# Editing a minibinder against a DUF2845 domain-containing protein

The target is a DUF2845 domain-containing protein from an uncultured Desulfobacter species.

Target sequence: MRSYVNTYAFRCGDGKRNLASEGQHKYQILKDCGPPVSKEIVGVDESRGVYRIVEEWLYIINERGSKQMYLIKFDDKGIAVKIDWLGKQI

Starting minibinder: QLLRRNQRSALALSVPPGESVTFTLDDGDTITVTVDEDGEDADATPSSPNLEVEVDEPLAGVIDDNGNYVESDDHAVVVLRVQYLDQ

The two are predicted to dock like this:
């Protein structure tokens, strides 16, 4: 627990004091970053009677007048498994 | 209108103040991040002119094994945005 960990992440929250990073649960991200601008539930796998809901959140973060877009993908346990930087919103 | 770019990444790197850490991307390119001894400024140097890197000012802390930011005076977390430039 004392080693450095590098991860995919972006700064969020009041004063950009917090991080949204892969490995975090969606409720931690909600607490640290506030509500996303968009939520979408994607995919339900019923092929074996097993349901897996994959959810995606879009964040738009203002950085000195520049709006950066980040997409967070959650697995069916609510864990952020992928964070994508989508570029600047114009 | 959203601008479409090639590969883009947003990263958080743990770099002790006064030290440098080199991060290797999937294609073998690197980014070297240096944090000043007092932890107040960071600089990032890509291995190729085809990479553009934007760096935020450091946060005093570390990233633990679960991806959580934990405040600490002995370390810094540097957030980067990395993208390839069109040649």
């Amino acid at each position: 627990m004392r080693s450095y960990v590098n991860t995919y992440a972006f700064r969020c929250g009041d004063g950009k004091r917090n991080l949204a990073s892969e490995g975090q649960h969606k409720y931690q991200i909600l607490k640290d970053c506030g509500p996303p601008v968009s939520k979408e539930i994607v995919g339900v796998d019923e092929s074996r009677g097993v349901y897996r809901i994959v959810e995606e959140w879009l964040y738009i973060i203002n950085e000195r007048g520049s709006k950066q877009m980040y997409l967070i993908k959650f697995d069916d346990k609510g864990i952020a498994v992928k964070i994508d930087w989508l570029g600047k919103q114009i | 209108q959203l601008l479409r770019r090639n590969q883009r990444s947003a990263l958080a790197l743990s770099v002790p103040p006064g030290e440098s850490v080199t991060f290797t991307l999937d294609d073998g390119d690197t980014i070297t991040v240096t944090v000043d001894e007092d932890g107040e400024d960071a600089d990032a140097t890509p291995s190729s002119p085809n990479l553009e890197v934007e760096v935020d000012e450091p946060l005093a802390g570390v990233i633990d094994d679960n991806g959580n930011y934990v405040e600490s005076d002995d370390h810094a977390v540097v957030v980067l945005r990395v993208q390839y430039l069109d040649q």

All structures and binding effects described here are computed, and none has been measured.

## p.Ala10Phe, p.Pro16Leu and p.Asp56Asn

This variant scores far below its parent, the starting design, and yields no reliable model of the complex. In the parent, Ala10 on the binder's first strand pairs backbones with target Ala9 and lies against target Tyr70. Loop residues Pro16 and Asp56 touch target Tyr4 and Arg11, respectively. A phenyl ring may crowd the strand pairing, but the edits cannot be separated.

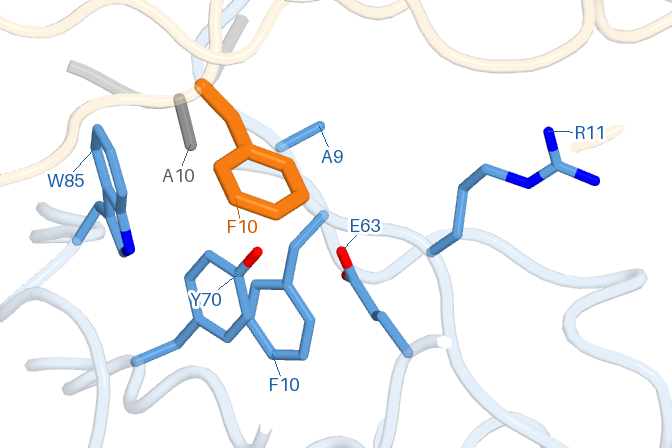
p.Ala10Phe is overlaid on the parent's pose near target Ala9, Tyr70 and Trp85, with the old side chain gray, the new one orange and target residues blue. In every panel, a dashed line is a polar contact in that particular model; only those that persist from model to model count as bonds in the text.

## p.Arg8Trp and p.Asn68Tyr

Predicted binding is much weaker. Binder Trp8 covers target Trp85, Leu86 and Gly87, as the arginine did. On the seventh strand, Tyr68 trades a hydrogen bond to target Gln24 for packing against Gln24 and Gln28, and binder Asp56 gains a salt bridge to target Arg64. These contacts do not explain the drop.

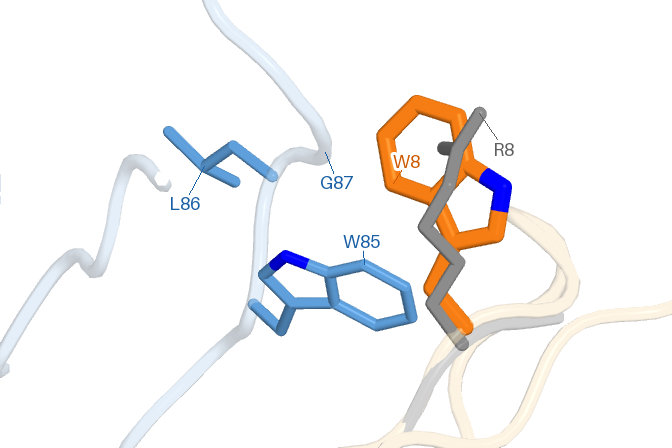
p.Arg8Trp is shown with target Trp85, Leu86 and Gly87.

## p.Ala10Gly and p.Ile63Leu

The pair is predicted to be deleterious. Binder Gly10 keeps the backbone bond to target Ala9 but has no methyl group to offer Tyr70. On the sixth strand, Ile63 reached target Val5, Thr7 and Leu19, whereas leucine reaches only Val5. Binder contacts with target Tyr4 and Asn6 also thin out, so looser packing is a plausible cause.

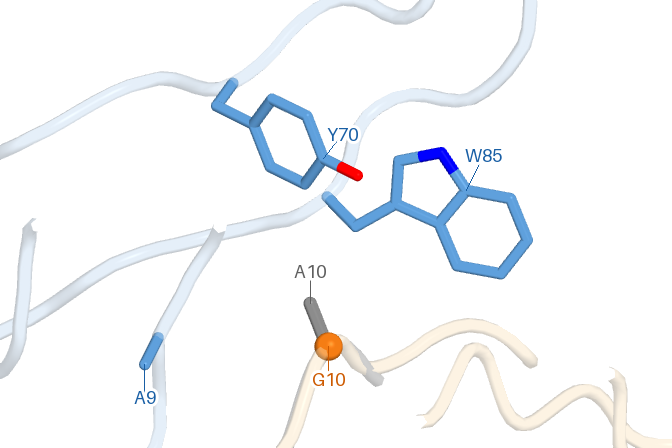
p.Ala10Gly is shown with target Ala9, Tyr70 and Trp85.

## p.Ala10Leu, p.Leu59Met and p.Val79Pro

These edits are predicted to be severely damaging, and no dependable pose emerges. The parent's Leu59, in a loop, and Val79, in the eighth strand, both rest on target Arg11. Proline removes a backbone NH and could disrupt that strand, while leucine again puts bulk at binder position 10, beside target Tyr70. Either could contribute.

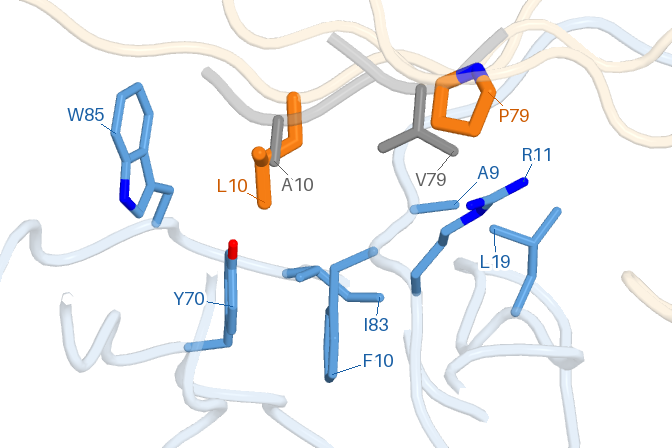
p.Ala10Leu and p.Val79Pro are shown with target residues including Ala9, Arg11 and Tyr70.

## p.Glu54Asp and p.Asn68Tyr

This variant scores above the parent and replaces it. Glu54, on the binder's fifth strand, had no stable partner, but the shorter aspartate forms a salt bridge with target Arg64, as does binder Asp56. Binder Tyr68 lies along target Gln24 and Gln28 and hydrogen-bonds to the backbone of His25, using both its ring and its polarity. The edits share the credit, although tyrosine's presence here suggests that p.Arg8Trp was the liability in the earlier pairing.

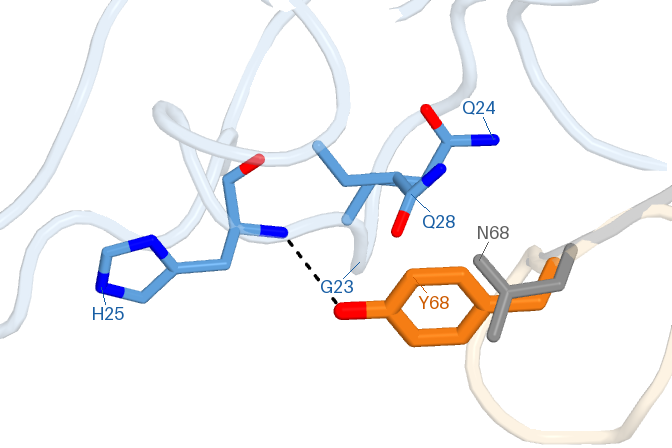
p.Asn68Tyr is shown with target Gly23, Gln24, His25 and Gln28.

## p.Ala12Gln and p.Arg81Ile

The variant is far inferior by the score and cannot be placed on the target with confidence. The parent's Ala12 pairs backbones with target Thr7 and touches Leu19, in a space that may be too tight for glutamine. Arg81, on the binder's eighth strand, forms a salt bridge with target Glu63 and leans on Trp85. Isoleucine cannot supply that charge.

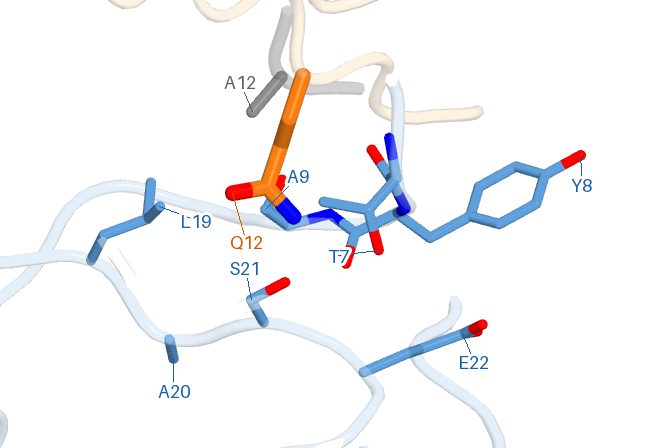
p.Ala12Gln is overlaid on the parent's pose near target Thr7, Ala9 and Leu19.

## p.Arg8Ala and p.Arg81Ser

Shortening both arginines is predicted to be highly deleterious. Binder Ala8 still touches target Trp85 but falls short of Leu86 and Gly87. Binder Ser81 loses target Glu63 and Trp85 and only grazes Tyr70. New hydrogen bonds from binder Asp26 to target Tyr8 apparently cannot make up for the lost reach and charge.

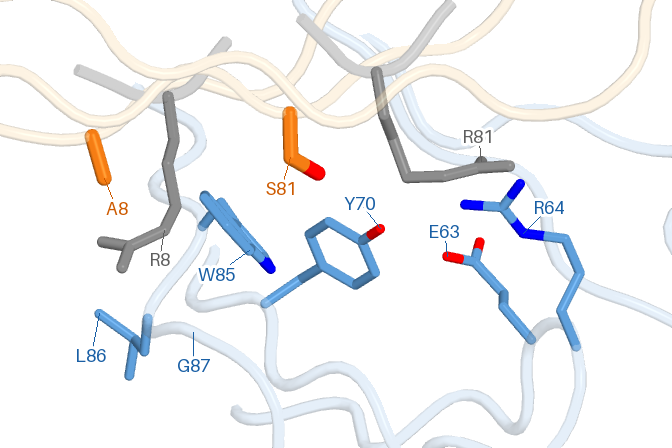
p.Arg81Ser and p.Arg8Ala are shown with target Glu63, Tyr70, Trp85, Leu86 and Gly87.

## p.Phe23Trp, p.Asp65Glu and p.Val82Ala

Predicted binding is stronger, and this variant becomes the parent. Phe23, on the binder's second strand, only brushed target Asn6, whereas the larger indole spreads across Asn6, Thr7 and Tyr8. Binder Glu65 comes just within reach of target Ser3 and Val5, and position 82 remains marginal to target Trp85. Binder Arg81 also picks up target Tyr70. The tryptophan is the likeliest contributor, though it is not tested alone.

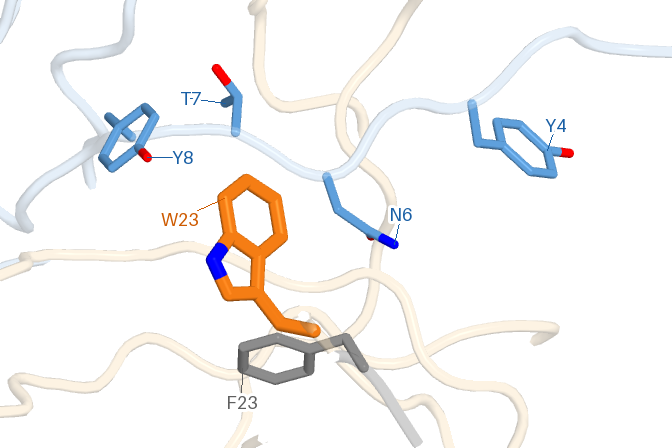
p.Phe23Trp is shown with target Tyr4, Asn6, Thr7 and Tyr8.

## p.Arg8Val and p.Leu13Pro

These first-strand edits score far below the parent. Binder Val8 retains only a glancing contact with target Trp85, and Pro13 largely gives up the leucine's packing on target Asn6. Binder Ala12 also loses target Leu19. Besides shrinking the contact surface, the proline may distort the strand that pairs with the target.

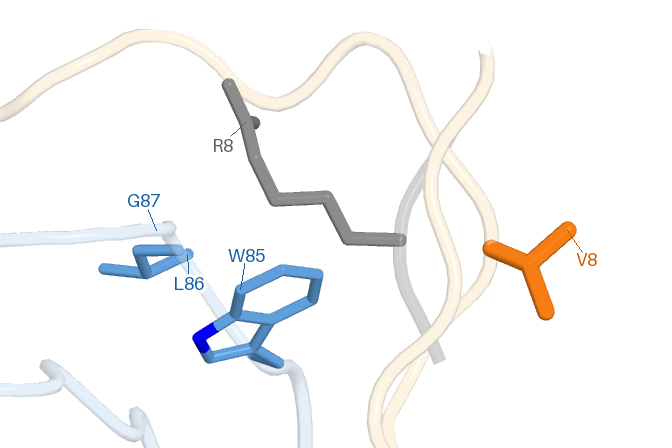
p.Arg8Val is shown with target Trp85, Leu86 and Gly87.

## p.Ser9Asp, p.Ala10Gly and p.Val55Ala

The combination is predicted to be damaging. Binder Asp9 makes fuller contact with target Tyr8 than serine did, and position 55 stays peripheral to target Arg64. Binder Gly10 again loses target Tyr70, as does Arg81. Since both glycine and larger residues have accompanied losses, position 10 seems to suit something the size of alanine.

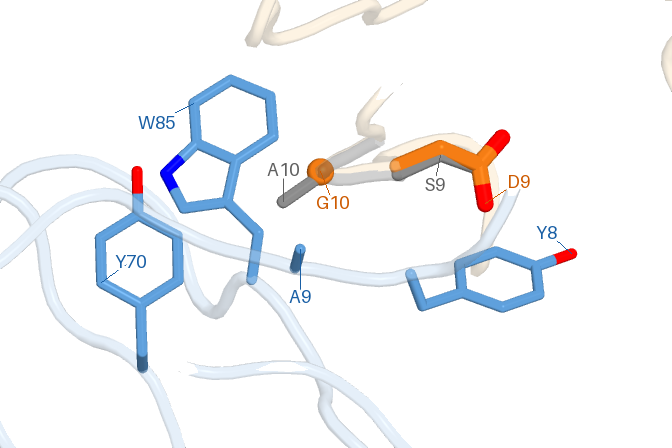
p.Ala10Gly and p.Ser9Asp are shown with target Tyr8, Ala9, Tyr70 and Trp85.

## p.Ala10Gln and p.Arg81Trp

Predicted binding falls sharply. Binder Gln10 keeps the strand pairing and touches target Trp85 as well as Tyr70. Binder Trp81 rests on target Glu63 and Trp85 but forms no salt bridge and loses Gln68 and Tyr70. Further along, the binder loses some packing on target Thr7, Tyr8 and Leu19, as though the added bulk unsettles the fit.

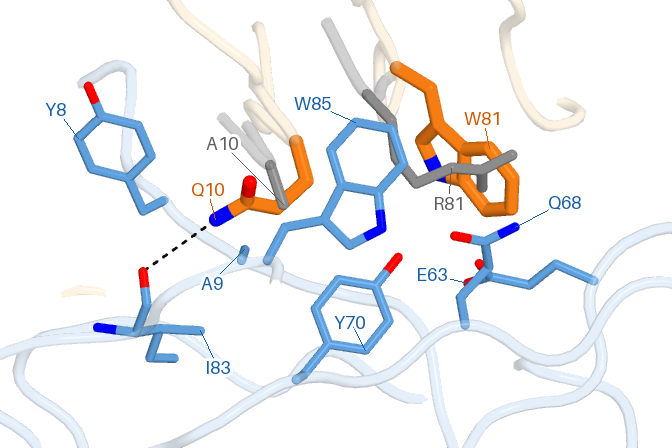
p.Ala10Gln and p.Arg81Trp are shown with target Ala9, Glu63, Gln68, Tyr70 and Trp85.

## p.Ala12Gly, p.Asn66Gln and p.Arg81Glu

This variant is inferior by the score. Binder Gly12 keeps its backbone bond to target Thr7 but loses Leu19, while Gln66 skims target Glu22 to Gln24 as asparagine did. Binder Glu81 hydrogen-bonds to target Tyr70 but puts a negative charge beside Glu63. New polar contacts, from binder Asp56 to target Lys16 and from binder Glu65 to target Ser3, may soften the cost of that reversal.

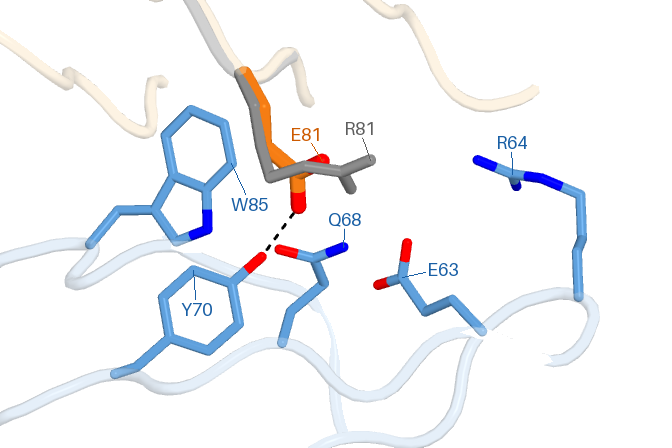
p.Arg81Glu is shown with target Glu63, Arg64, Gln68, Tyr70 and Trp85.

## p.Leu11Ile, p.Trp23Tyr and p.Tyr68Asn

The edits are predicted to be strongly deleterious, and the binder shifts on the target. Binder Ile11 leaves target Tyr8, and Tyr23 holds none of the tryptophan's contacts. Binder Asn68 abandons target Gln24, His25 and Gln28 for a hydrogen bond to the target's own Gln68. The two large aromatics may help fix the pose, although the isoleucine could also be responsible.

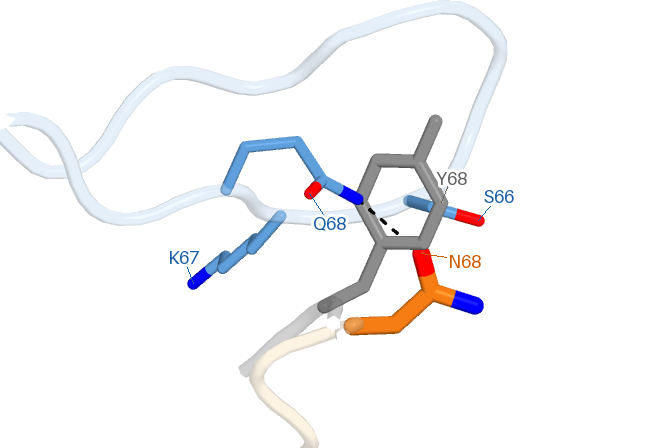
p.Tyr68Asn is shown near target Ser66, Lys67 and Gln68, with the parent overlaid on the new pose.

## p.Leu11Ile and p.Leu13Lys

This pair scores well below the parent, by a large margin. Binder Ile11 still meets target Tyr8, and Lys13 even adds a hydrogen bond to target Asn6. The losses lie nearby: binder Ser14 no longer bonds to target Asn6, Trp23 leaves target Tyr8, and Val62 leaves target Tyr4. The leucines may therefore matter partly for how they position their neighbours.

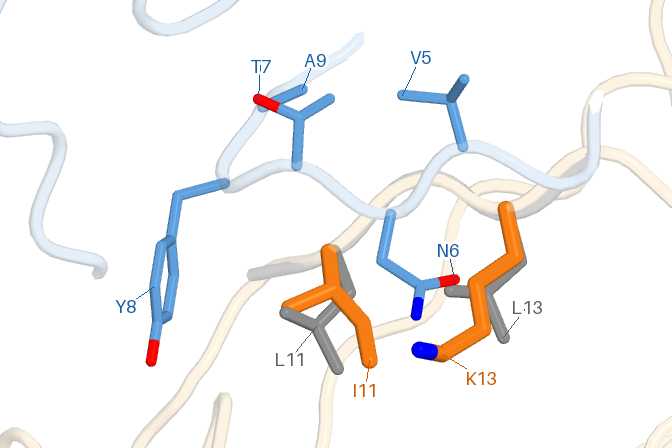
p.Leu11Ile and p.Leu13Lys are shown with target Asn6, Thr7 and Tyr8.

## p.Arg8Met and p.Asp54Glu

Predicted binding is far weaker. Binder Met8 follows the arginine along target Trp85 and Leu86 but misses Gly87, and restoring Glu54 breaks that position's salt bridge to target Arg64. Aromatic, small, branched and flexible replacements for Arg8 have all accompanied large losses. This suggests that its length and charged tip both matter, though it is never edited alone.

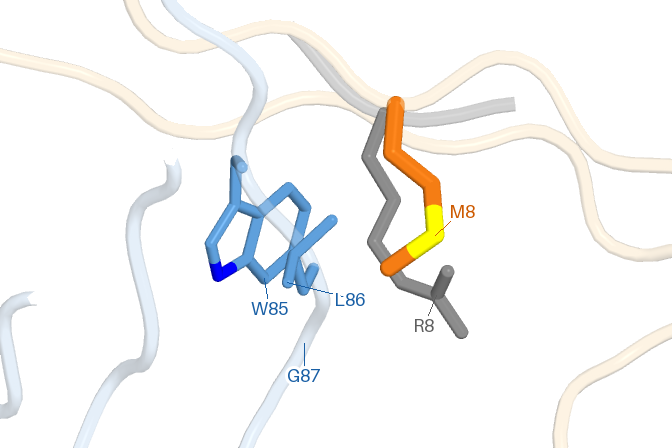
p.Arg8Met is shown with target Trp85, Leu86 and Gly87.

## p.Val55Pro and p.Glu57Asn

These edits are predicted to be neutral, and the parent is retained. Binder Asn57 keeps the hydrogen bond to target Arg11, which uses the binder's backbone and so need not depend on the side chain. Binder Pro55 adds a backbone bond to target Arg64, perhaps balancing the packing lost on target Leu19 and Tyr70.

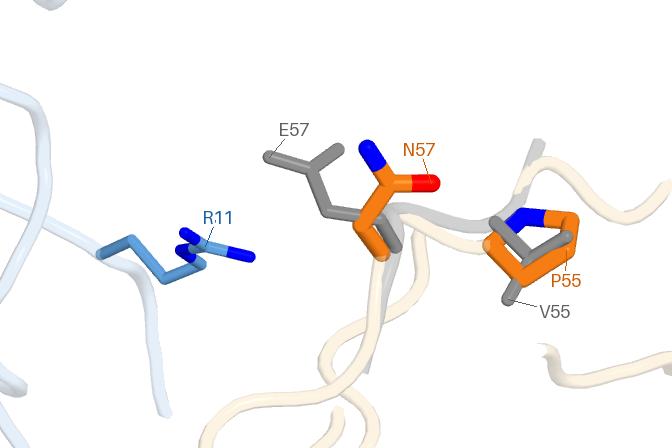
p.Glu57Asn and p.Val55Pro are shown with target Arg11.

## p.Tyr69Gln and p.Ala82Val

The variant is superior by the score and is carried forward. Gln69, on the binder's seventh strand, keeps the tyrosine's packing on target Leu19 and adds a hydrogen bond to Arg11, whose guanidinium suits an amide oxygen. Binder Asp56 and Glu57 release that arginine, while Asn66 pairs backbones with target Gln24 and His75 bonds to target Tyr4. The restored binder Val82 hardly reaches target Trp85, making glutamine the more likely source of the gain.

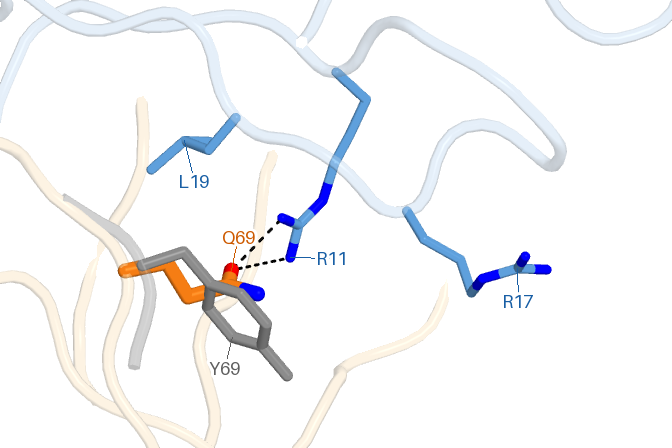
p.Tyr69Gln is shown with target Arg11, Arg17 and Leu19.

## p.Ser9Asp and p.Leu13Val

The pair is predicted to be damaging. Binder Asp9 again settles against target Tyr8, and Val13 touches target Asn6 as leucine did, so the contacts offer no clear explanation. Both variants carrying Asp9 lose ground, possibly because aspartate is poorly suited to a strand.

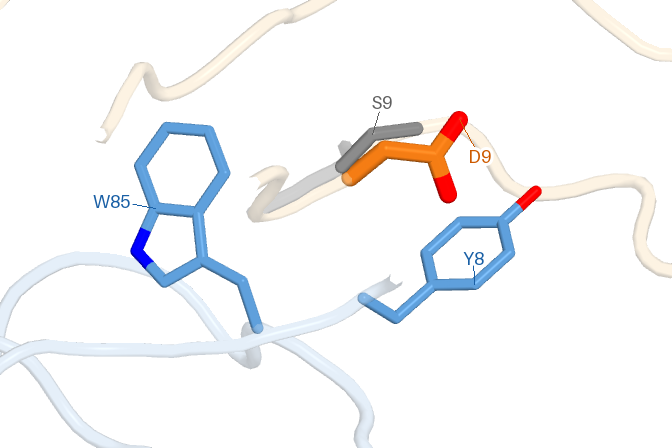
p.Ser9Asp is shown with target Tyr8 and Trp85.

## p.Val77His and p.Arg81Trp

This variant scores far below the parent. Binder His77 gains hydrogen bonds to target Arg11, and Trp81 bonds to target Glu63 and Tyr70, but its salt bridge is gone. Binder Ala10, Ser14 and Trp23 lose contacts with target Tyr70, Asn6 and Thr7, respectively. New hydrogen bonds seem a poor exchange for the charge pair and a snug fit along the strand.

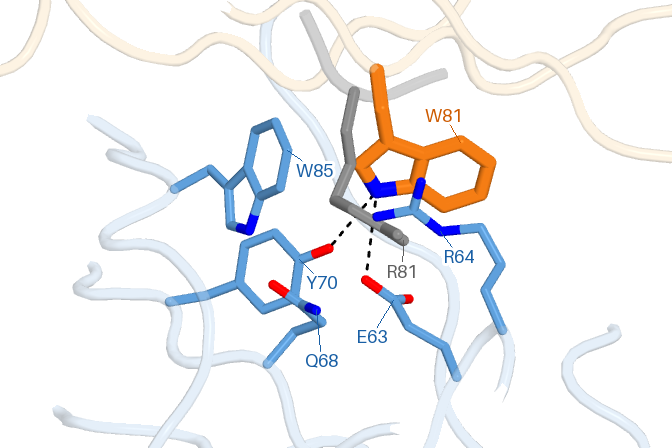
p.Arg81Trp is shown with target Glu63, Arg64, Gln68, Tyr70 and Trp85.

## The overall best design

The best design is the p.Tyr69Gln and p.Ala82Val variant, which scores far above the start and has a confidently predicted interface. Its net edits are p.Phe23Trp, p.Glu54Asp, p.Asp65Glu, p.Asn68Tyr and p.Tyr69Gln, since position 82 has returned to valine.

Final sequence: QLLRRNQRSALALSVPPGESVTWTLDDGDTITVTVDEDGEDADATPSSPNLEVDVDEPLAGVIDENGYQVESDDHAVVVLRVQYLDQ

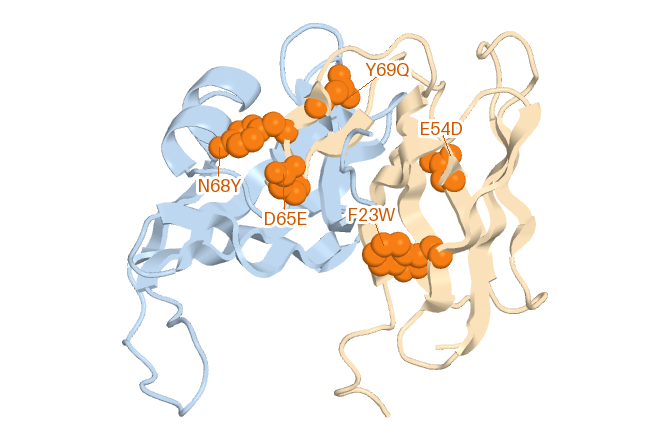
The whole final complex is shown with the target pale blue, the binder pale orange and side chains that differ from the start as orange spheres.

## What this target wants from a binder

The predictions favor a binder strand that pairs with target Thr7 and Ala9, with alanines at binder positions 10 and 12 fitting against target Tyr70 and Leu19. Binder Leu11 and Leu13 cover target Tyr8 and Asn6, supported by a broad Trp23, while Ile63 spans target Val5, Thr7 and Leu19.

Around target Trp85, they favor long, basic side chains: binder Arg8 extends to target Leu86 and Gly87, and Arg81 pairs with target Glu63. Target Arg64 is best met by short acids at binder positions 54 and 56. Binder Tyr68 suits the polar surface of target Gln24, His25 and Gln28, and Gln69 combines packing on target Leu19 with a hydrogen bond to Arg11.

Although the edits come in groups, the pattern argues against replacing either of those binder arginines, putting glycine or bulk at positions 10 and 12, or changing Leu11 and Leu13. It also disfavors aspartate at position 9 and proline at strand positions 13 and 79. Positions 55, 57 and 82 appear more forgiving. An added contact seldom improves predicted binding when the fit along the paired strand loosens with it.